User: The target is a colicin immunity protein from an unclassified Pseudomonas, possibly just one domain of it.

Target sequence: MKVIKLMPDYQCFPLWSLSPDSIGNVDPEELPISQELKADLISWALKYDDTLDEEYPPDSGFSSEEDEAGFNKEGEHLFERLKAELKGYVVVLK

Starting nanobody, numbered sequentially along the chain: EVQLVESGGGVVQPGGSLRLSCVASRIDISFSRMAWYRQTPGNQRDWLATIYILGGTSYADSVKGRFTVSRDNAKNTVYLQMNSLRPEDTALYYCRDDGNDYWGQGTLVTVSS

Predicted structure:
């Protein structure tokens, strides 16, 4: 069974294989999904990267609760789009 | 339970070098942003270095050029190579899984003549 987790972190793709034989960070280009979804996943990851304080990472974060809520809402939409396009996979959010 | 265990601390003269290790168990650091901190008595923990999941790094100005963080995911281990050590580097050094807020117990580094 193929398992993909949607999880943002700094300076990486927001997709993670949890499949026993291929654990790790997954480039959206490796998945059988639309170019639009690939681009939107990358855009979402870059928004997360914008919250990184590279000079002092402990201060990283969204500048407001509104921005964080919007980011999370976009993530929920991406999660549903992934489930719709990525047949044959179990898609998780955690 | 998740454990981060630091080692490699000790006593070294100014200008010397040490390599710290942080071995993780019950978590897979391949999915974690990892960091090193240090603490002197009576003070908050100071951030030193971060290694991101795909290998990018950030360093505090006080250690840039002297300290190097690295990881070996196959050994579930993070390293801190400390060169050109100074007396002010004397501290208890901790590794941390930043994403999950797990801390090690610390390893003591003493830089003294």
């Amino acid at each position: 069974m193929k398992v993909i987790k949607l999880m943002p972190d700094y300076q990486c793709f927001p997709l993670w294989s949890l499949s026993p034989d291929s654990i790790g960070n997954v480039d959206p280009e490796e998945l059988p999904i639309s170019q639009e979804l690939k681009a939107d996943l990358i855009s979402w990851a870059l928004k997360y990267d914008d919250t990184l304080d590279e000079e002092y990472p402990p201060d990283s974060g969204f500048s407001s609760e509104e921005d964080e809520a919007g980011f999370n809402k976009e993530g929920e939409h991406l999660f549903e789009r992934l489930k719709a396009e990525l047949k044959g996979y179990v898609v998780v959010l955690k | 339970e998740v454990q981060l265990v630091e080692s490699g601390g000790g006593v070294v003269q100014p200008g010397g070098s040490l390599r710290l290790s942080c071995v993780a168990s019950r978590i897979d650091i391949s999915f974690s942003r990892m960091a090193w901190y240090r603490q002197t008595p009576g003070n908050q923990r100071d951030w030193l270095a971060t290694i991101y999941i795909l290998g990018g790094t950030s360093y505090a100005d006080s250690v840039k050029g002297r300290f190097t963080v690295s990881r070996d995911n196959a050994k579930n281990t993070v390293y801190l190579q400390m060169n050109s050590l100074r007396p002010e580097d004397t501290a208890l050094y901790y590794c941390r899984d930043d994403g999950n807020d797990y801390w090690g117990q610390g390893t003591l580094v003493t830089v003294s003549s």

Expert: All structures and binding effects described here are computed predictions rather than measurements.

User: What does R33S do in the binder's CDR1?

Expert: This mutant is predicted to bind far worse, so the starting design remains the parent. The binder's Arg33 forms a salt bridge with target Asp9 and lies against target Tyr10. Serine is short and uncharged, and with it no reliable binding pose emerges. Losing both the charge and the reach is the likely cause.

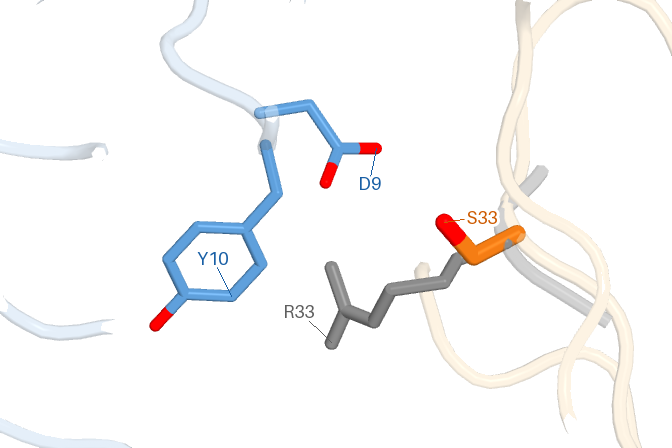
R33S beside target Asp9 and Tyr10, with the old side chain in gray, the new one in orange and target residues in blue. Only one of the repeated predictions is pictured each time, with dashes for its possible hydrogen bonds; a bond that most other predictions lack is treated as absent in the text.

User: What about S58H, in CDR2?

Expert: The edit is expected to help, and this mutant becomes the parent. Ser58 hydrogen-bonds to the backbone of target Glu54 and touches target Pro57, whereas histidine rests its ring against Glu54. Elsewhere, binder Leu54 gains contact with target Phe13, and binder Asp61 is no longer close to the similarly charged target Glu55. The benefit may come from these shifts as well as from the ring itself.

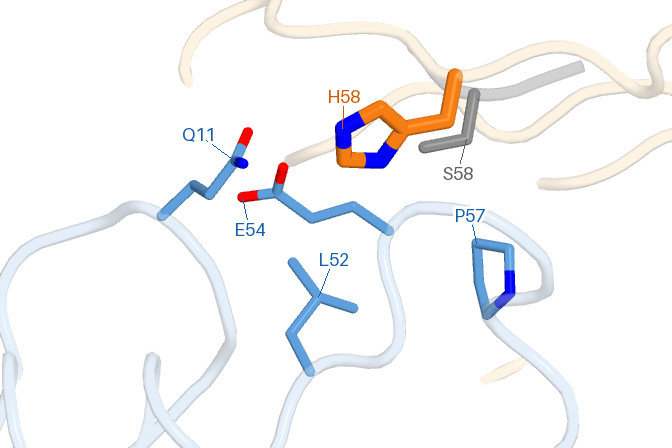
S58H with target Gln11, Leu52, Glu54 and Pro57.

User: How does G56N fare in the same loop?

Expert: Predicted binding is about the same, and the parent keeps its glycine. Gly56 only grazes target Gln11, while asparagine makes a hydrogen bond to it. The new bond may simply replace ones that both amides would otherwise make with water.

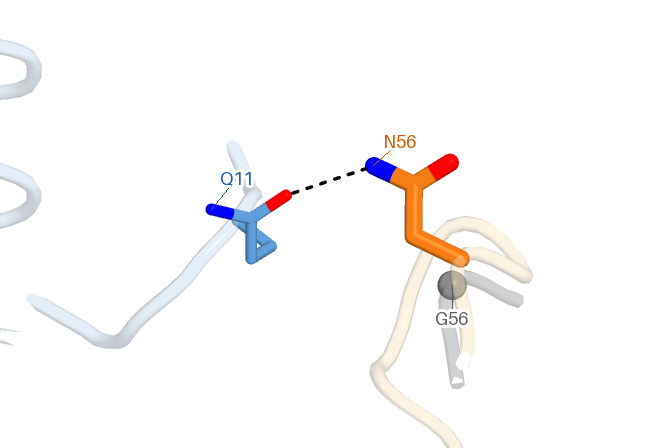
G56N beside target Gln11.

User: And Y52F, also in CDR2?

Expert: It is expected to hurt badly and is not kept. The binder's Tyr52 sits against target Tyr10, Gln11 and Leu52. Phenylalanine retains the ring and lacks only the hydroxyl, yet the mutant has no dependable pose. That suggests the hydroxyl matters, although the parent's contacts don't show why.

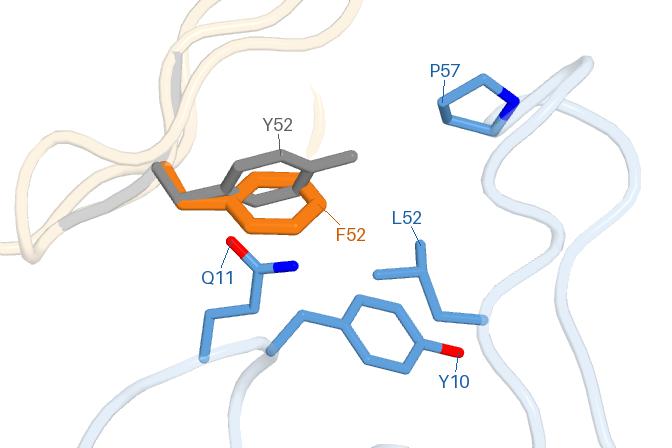
Y52F laid onto the parent's pose, with target Tyr10, Gln11, Leu52 and Pro57.

User: What if that position takes a charge, with Y52E?

Expert: The mutant is predicted to bind much worse, so Tyr52 stays. Its placement on the target is too uncertain to assign contacts. Glutamate lacks the broad ring that meets target Tyr10 and Leu52, and a negative charge is probably unwelcome on this acidic target.

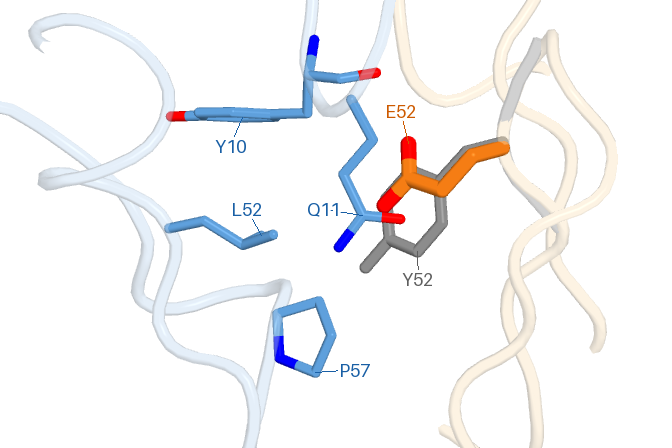
Y52E placed in the parent's pose, alongside target Tyr10, Gln11, Leu52 and Pro57.

User: What happens with Y52R and I53A together?

Expert: The pair is expected to hurt greatly, and neither edit is carried forward. Arginine replaces the tyrosine ring, while alanine removes most of the CDR2 side chain that lies against target Cys12, Trp16 and Asn25. No trustworthy pose results, and this mutant cannot tell us how the damage divides between the edits.

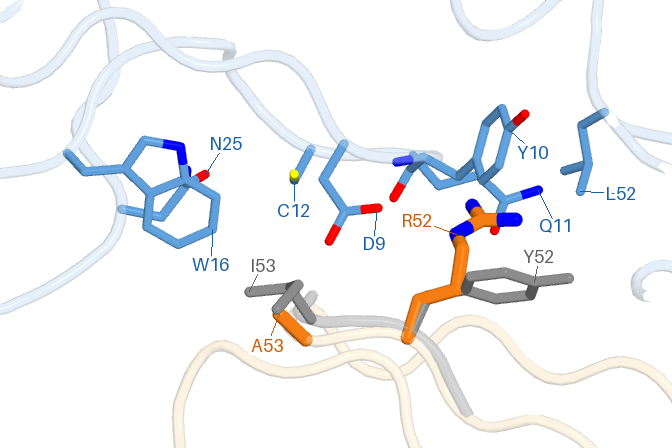
Y52R and I53A laid onto the parent's pose, with target Asp9, Tyr10, Gln11, Cys12, Trp16, Asn25 and Leu52.

User: How about Y52H?

Expert: Far worse binding is predicted, again without a reliable pose, and the parent stands. Histidine is both aromatic and polar, but it is shorter than tyrosine. It may be unable to cover target Tyr10, Gln11 and Leu52 in the same way, or to put a polar group where the hydroxyl sits.

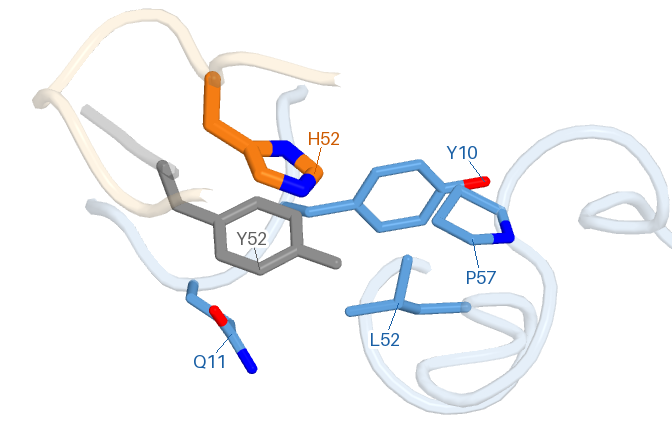
Y52H with target Tyr10, Gln11, Leu52 and Pro57.

User: Back in CDR1, what do D28P and F31V do?

Expert: This mutant is predicted to bind better and becomes the new parent. Asp28 only brushes target Ile23, and proline has no consistent contact with the target. Phe31 lies against target Trp16, Ile23 and Gly24; the smaller valine keeps Trp16 and Gly24. Added contact therefore doesn't explain the gain. Proline may stiffen the loop, removing a negative charge may suit the target, or valine may fit more easily, but neither edit can be credited alone.

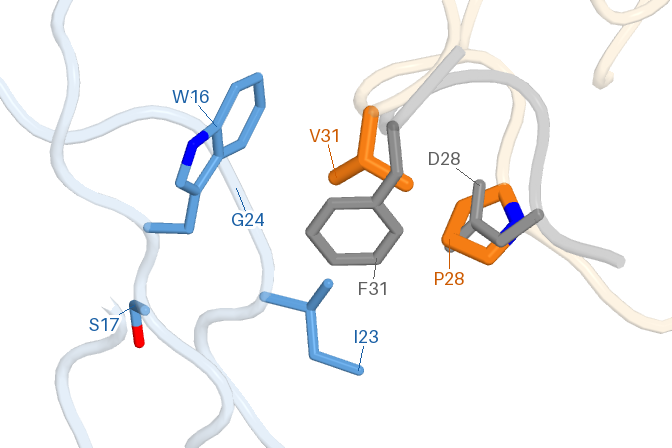
F31V and D28P with target Trp16, Ser17, Ile23 and Gly24.

User: What about L54Q with G56S in CDR2?

Expert: Together they are expected to hurt a great deal, so both are dropped. Glutamine keeps the leucine's contacts with target Cys12 and Phe13 and adds a hydrogen bond to target Asn25. Serine hydrogen-bonds to target Gln11, which glycine hardly reaches. The contacts alone don't account for the loss. Possibly a polar amide is costly to bury against Cys12 and Phe13, though the serine could also contribute.

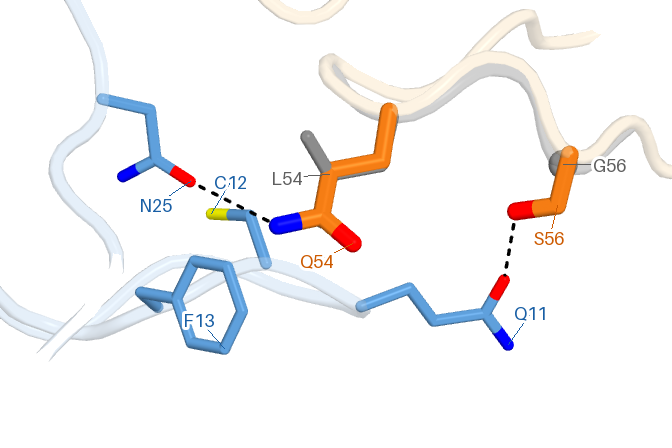
L54Q and G56S with target Gln11, Cys12, Phe13 and Asn25.

User: And V31I in CDR1, combined with D98E in CDR3?

Expert: Better binding is predicted, and both edits pass into the parent. Isoleucine holds on to target Trp16 and Gly24 and also reaches target Ile23, which valine misses. Neither aspartate nor glutamate at binder position 98 makes lasting contact with the target. Fuller hydrophobic packing at position 31 is a plausible explanation, but the edits are not separated.

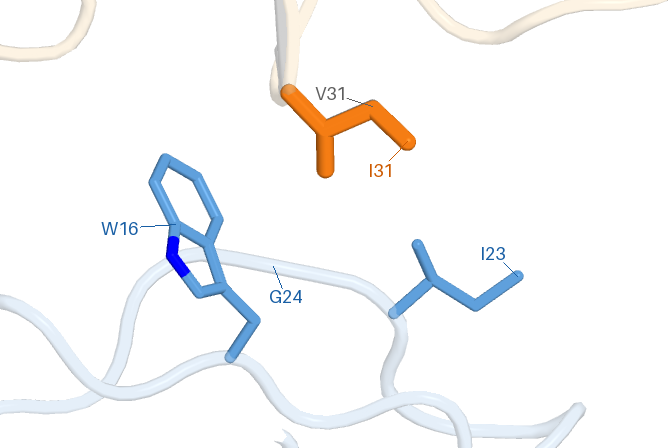
V31I beside target Trp16, Ile23 and Gly24.

User: What does Y52F do on this parent?

Expert: Here too it is predicted to bind far worse, and tyrosine is retained. This time there is a pose, with phenylalanine against the same target residues, Tyr10, Gln11 and Leu52. Binder Pro28 even gains packing on target Ile23, and binder His58 a hydrogen bond to the backbone of target Glu54. These contacts leave the loss unexplained, but the repeated result points to a role for the hydroxyl.

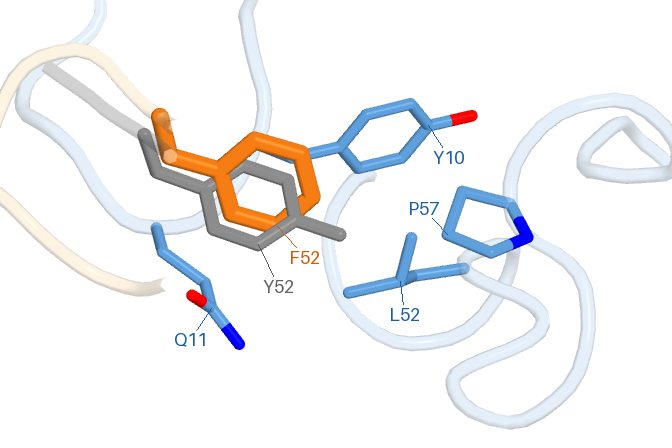
Y52F with target Tyr10, Gln11, Leu52 and Pro57.

User: How does I53F turn out, next door?

Expert: The edit is expected to hurt severely, so the parent is unchanged. Ile53 touches target Cys12, Trp16 and Asn25, while phenylalanine keeps Cys12 and Trp16 but loses Asn25. Both side chains are hydrophobic, so the likelier problem is shape: a large, rigid ring may not fit comfortably beside Trp16.

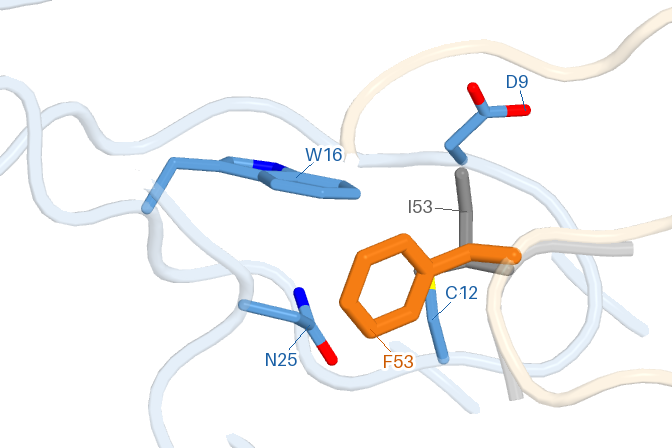
I53F with target Asp9, Cys12, Trp16 and Asn25.

User: What about R33I in CDR1?

Expert: This mutant is predicted to bind much worse, and Arg33 stays. Isoleucine still touches target Asp9 and Tyr10, but it cannot form the salt bridge. A nonpolar group now sits against the carboxylate, which suggests that filling the space is no substitute for pairing the charge.

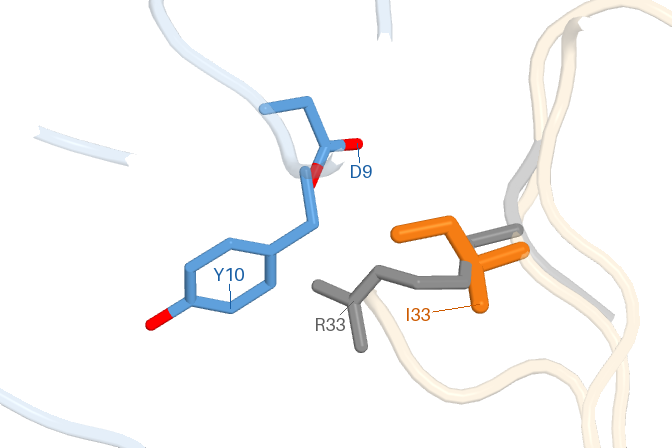
R33I beside target Asp9 and Tyr10.

User: And I53V in CDR2?

Expert: It is expected to help, making this mutant the parent. Valine, one carbon smaller than isoleucine, stays against target Trp16 and gives up Cys12 and Asn25. Less contact doesn't itself explain an improvement. Taken with the phenylalanine result, it suggests a tight site where a compact branched side chain sits with less strain.

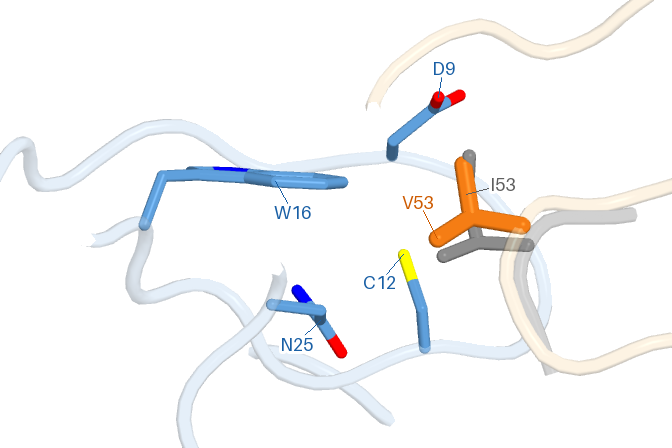
I53V with target Asp9, Cys12, Trp16 and Asn25.

User: What do T50S and L54T do in that loop?

Expert: The prediction is for far worse binding, and neither is adopted. Thr50 makes only glancing contact with target Pro57, and serine has no persistent contact. At binder position 54, threonine keeps target Cys12 and hydrogen-bonds to the backbone of target Gln11, but loses Phe13. The new bond may not repay the lost hydrophobic packing, although T50S could share the blame.

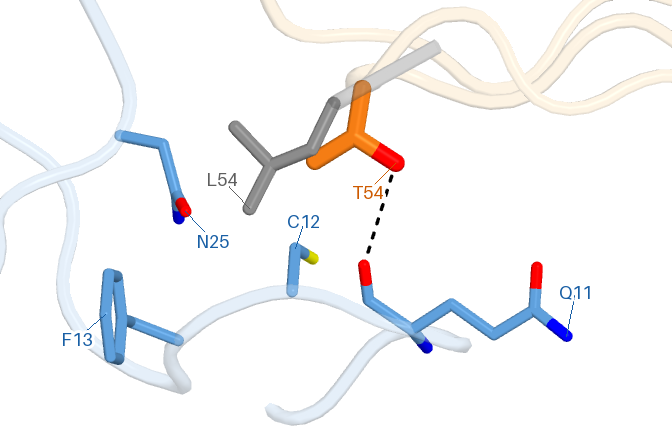
L54T with target Gln11, Cys12, Phe13 and Asn25.

User: How about L54S with G56F?

Expert: This combination is expected to hurt badly and is set aside. Serine loses the leucine's hold on target Cys12 and Phe13 and only skims target Gln11. Phenylalanine lies against Gln11, adding contact where glycine has little. Every mutant with a polar residue at binder position 54 has a much poorer prediction, which hints that leucine matters, but each also carries a second edit.

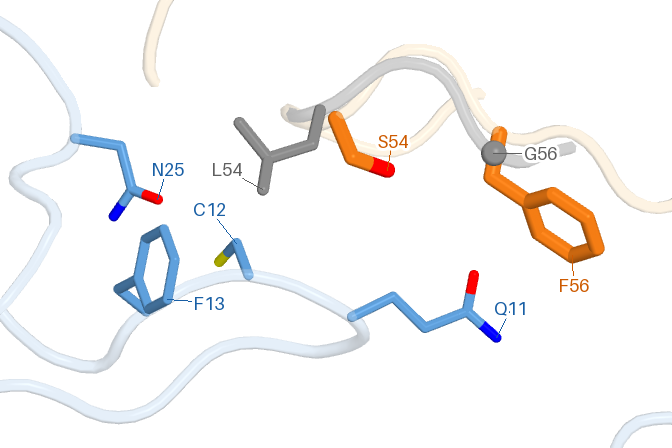
L54S and G56F with target Gln11, Cys12, Phe13 and Asn25.

User: What happens with P28N in CDR1 and Y52R in CDR2?

Expert: The mutant is predicted to bind far worse, so the parent keeps both residues. Asparagine rests on target Ile23, which proline only grazes. Arginine touches target Tyr10 and Gln11 and hydrogen-bonds to Gln11, but loses target Leu52. Binder His58 gains a hydrogen bond to the backbone of target Glu54, while binder Leu54 loses target Phe13. The other results at position 52 make the missing tyrosine the main suspect, though P28N is not isolated.

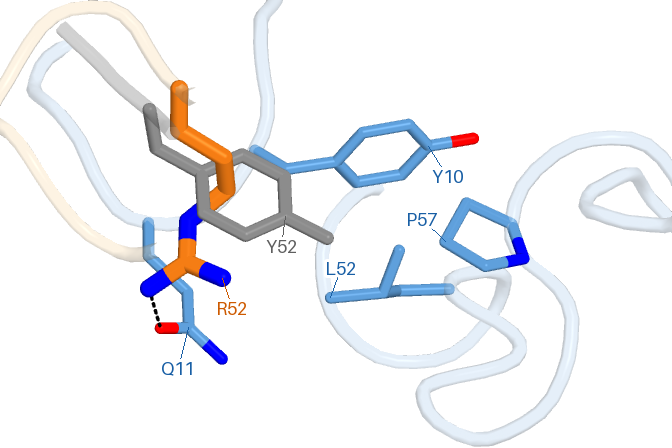
Y52R with target Tyr10, Gln11, Leu52 and Pro57.

User: And R33V in CDR1?

Expert: It is expected to hurt greatly and is not kept. Valine scarcely reaches target Asp9, and both the salt bridge and the packing on target Tyr10 disappear. As with serine and isoleucine, the likely cost is leaving Asp9 without its positive partner.

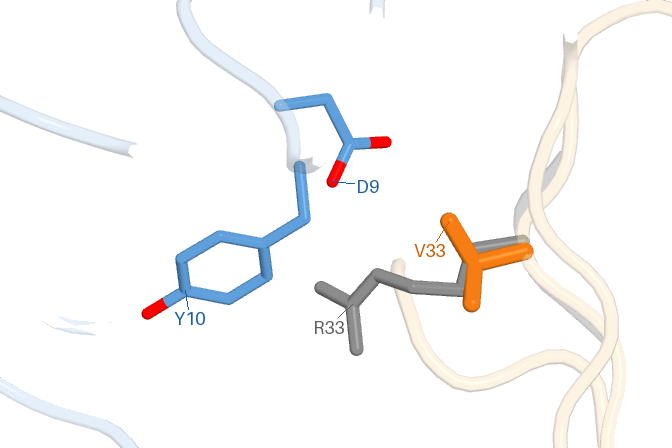
R33V beside target Asp9 and Tyr10.

User: Which design is best overall, and what does this target want from a binder?

Expert: The best is the I53V mutant, which differs from the start by D28P, F31I, I53V, S58H and D98E. It is predicted to bind far better than the starting nanobody, and its interface is modelled with confidence.

Final sequence: EVQLVESGGGVVQPGGSLRLSCVASRIPISISRMAWYRQTPGNQRDWLATIYVLGGTHYADSVKGRFTVSRDNAKNTVYLQMNSLRPEDTALYYCRDEGNDYWGQGTLVTVSS

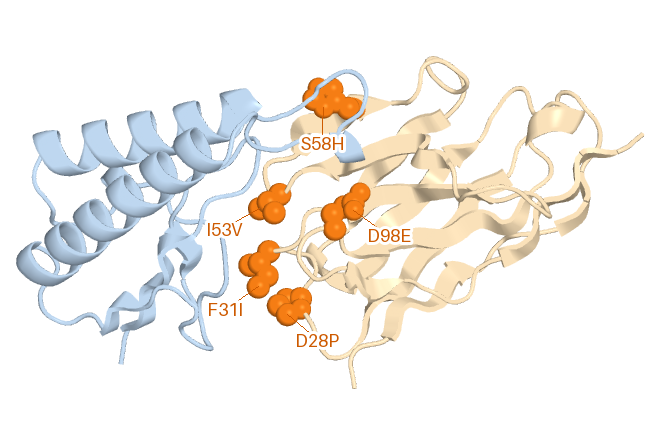
The whole final complex, with the target in pale blue, the binder in pale orange and side chains that differ from the start as orange spheres.

The predictions favor keeping two binder residues fixed: Arg33, whose long, positive side chain pairs with target Asp9 and lies against Tyr10, and Tyr52, hydroxyl included, against target Tyr10, Gln11 and Leu52.

Around them, they favor hydrophobic side chains of moderate size. Val53 meets target Trp16, and Ile31 covers target Trp16, Ile23 and Gly24. Leu54 lies against target Cys12 and Phe13, though the evidence for positions 31 and 54 comes from paired edits. Histidine is preferred over serine at binder position 58, beside target Glu54. Framework Trp47 rests on target Tyr56, Pro57 and Pro58, but no mutant tests it. Binder Asp61 is again near target Glu55 in the final design, a possible repulsion that also goes untested.

The predictions argue against removing the charge at position 33, replacing Tyr52 even with a close relative, putting a bulky ring at 53 and, less certainly, making 54 polar. They also give little reason to chase extra hydrogen bonds to target Gln11, since no mutant that gains one is predicted to bind better.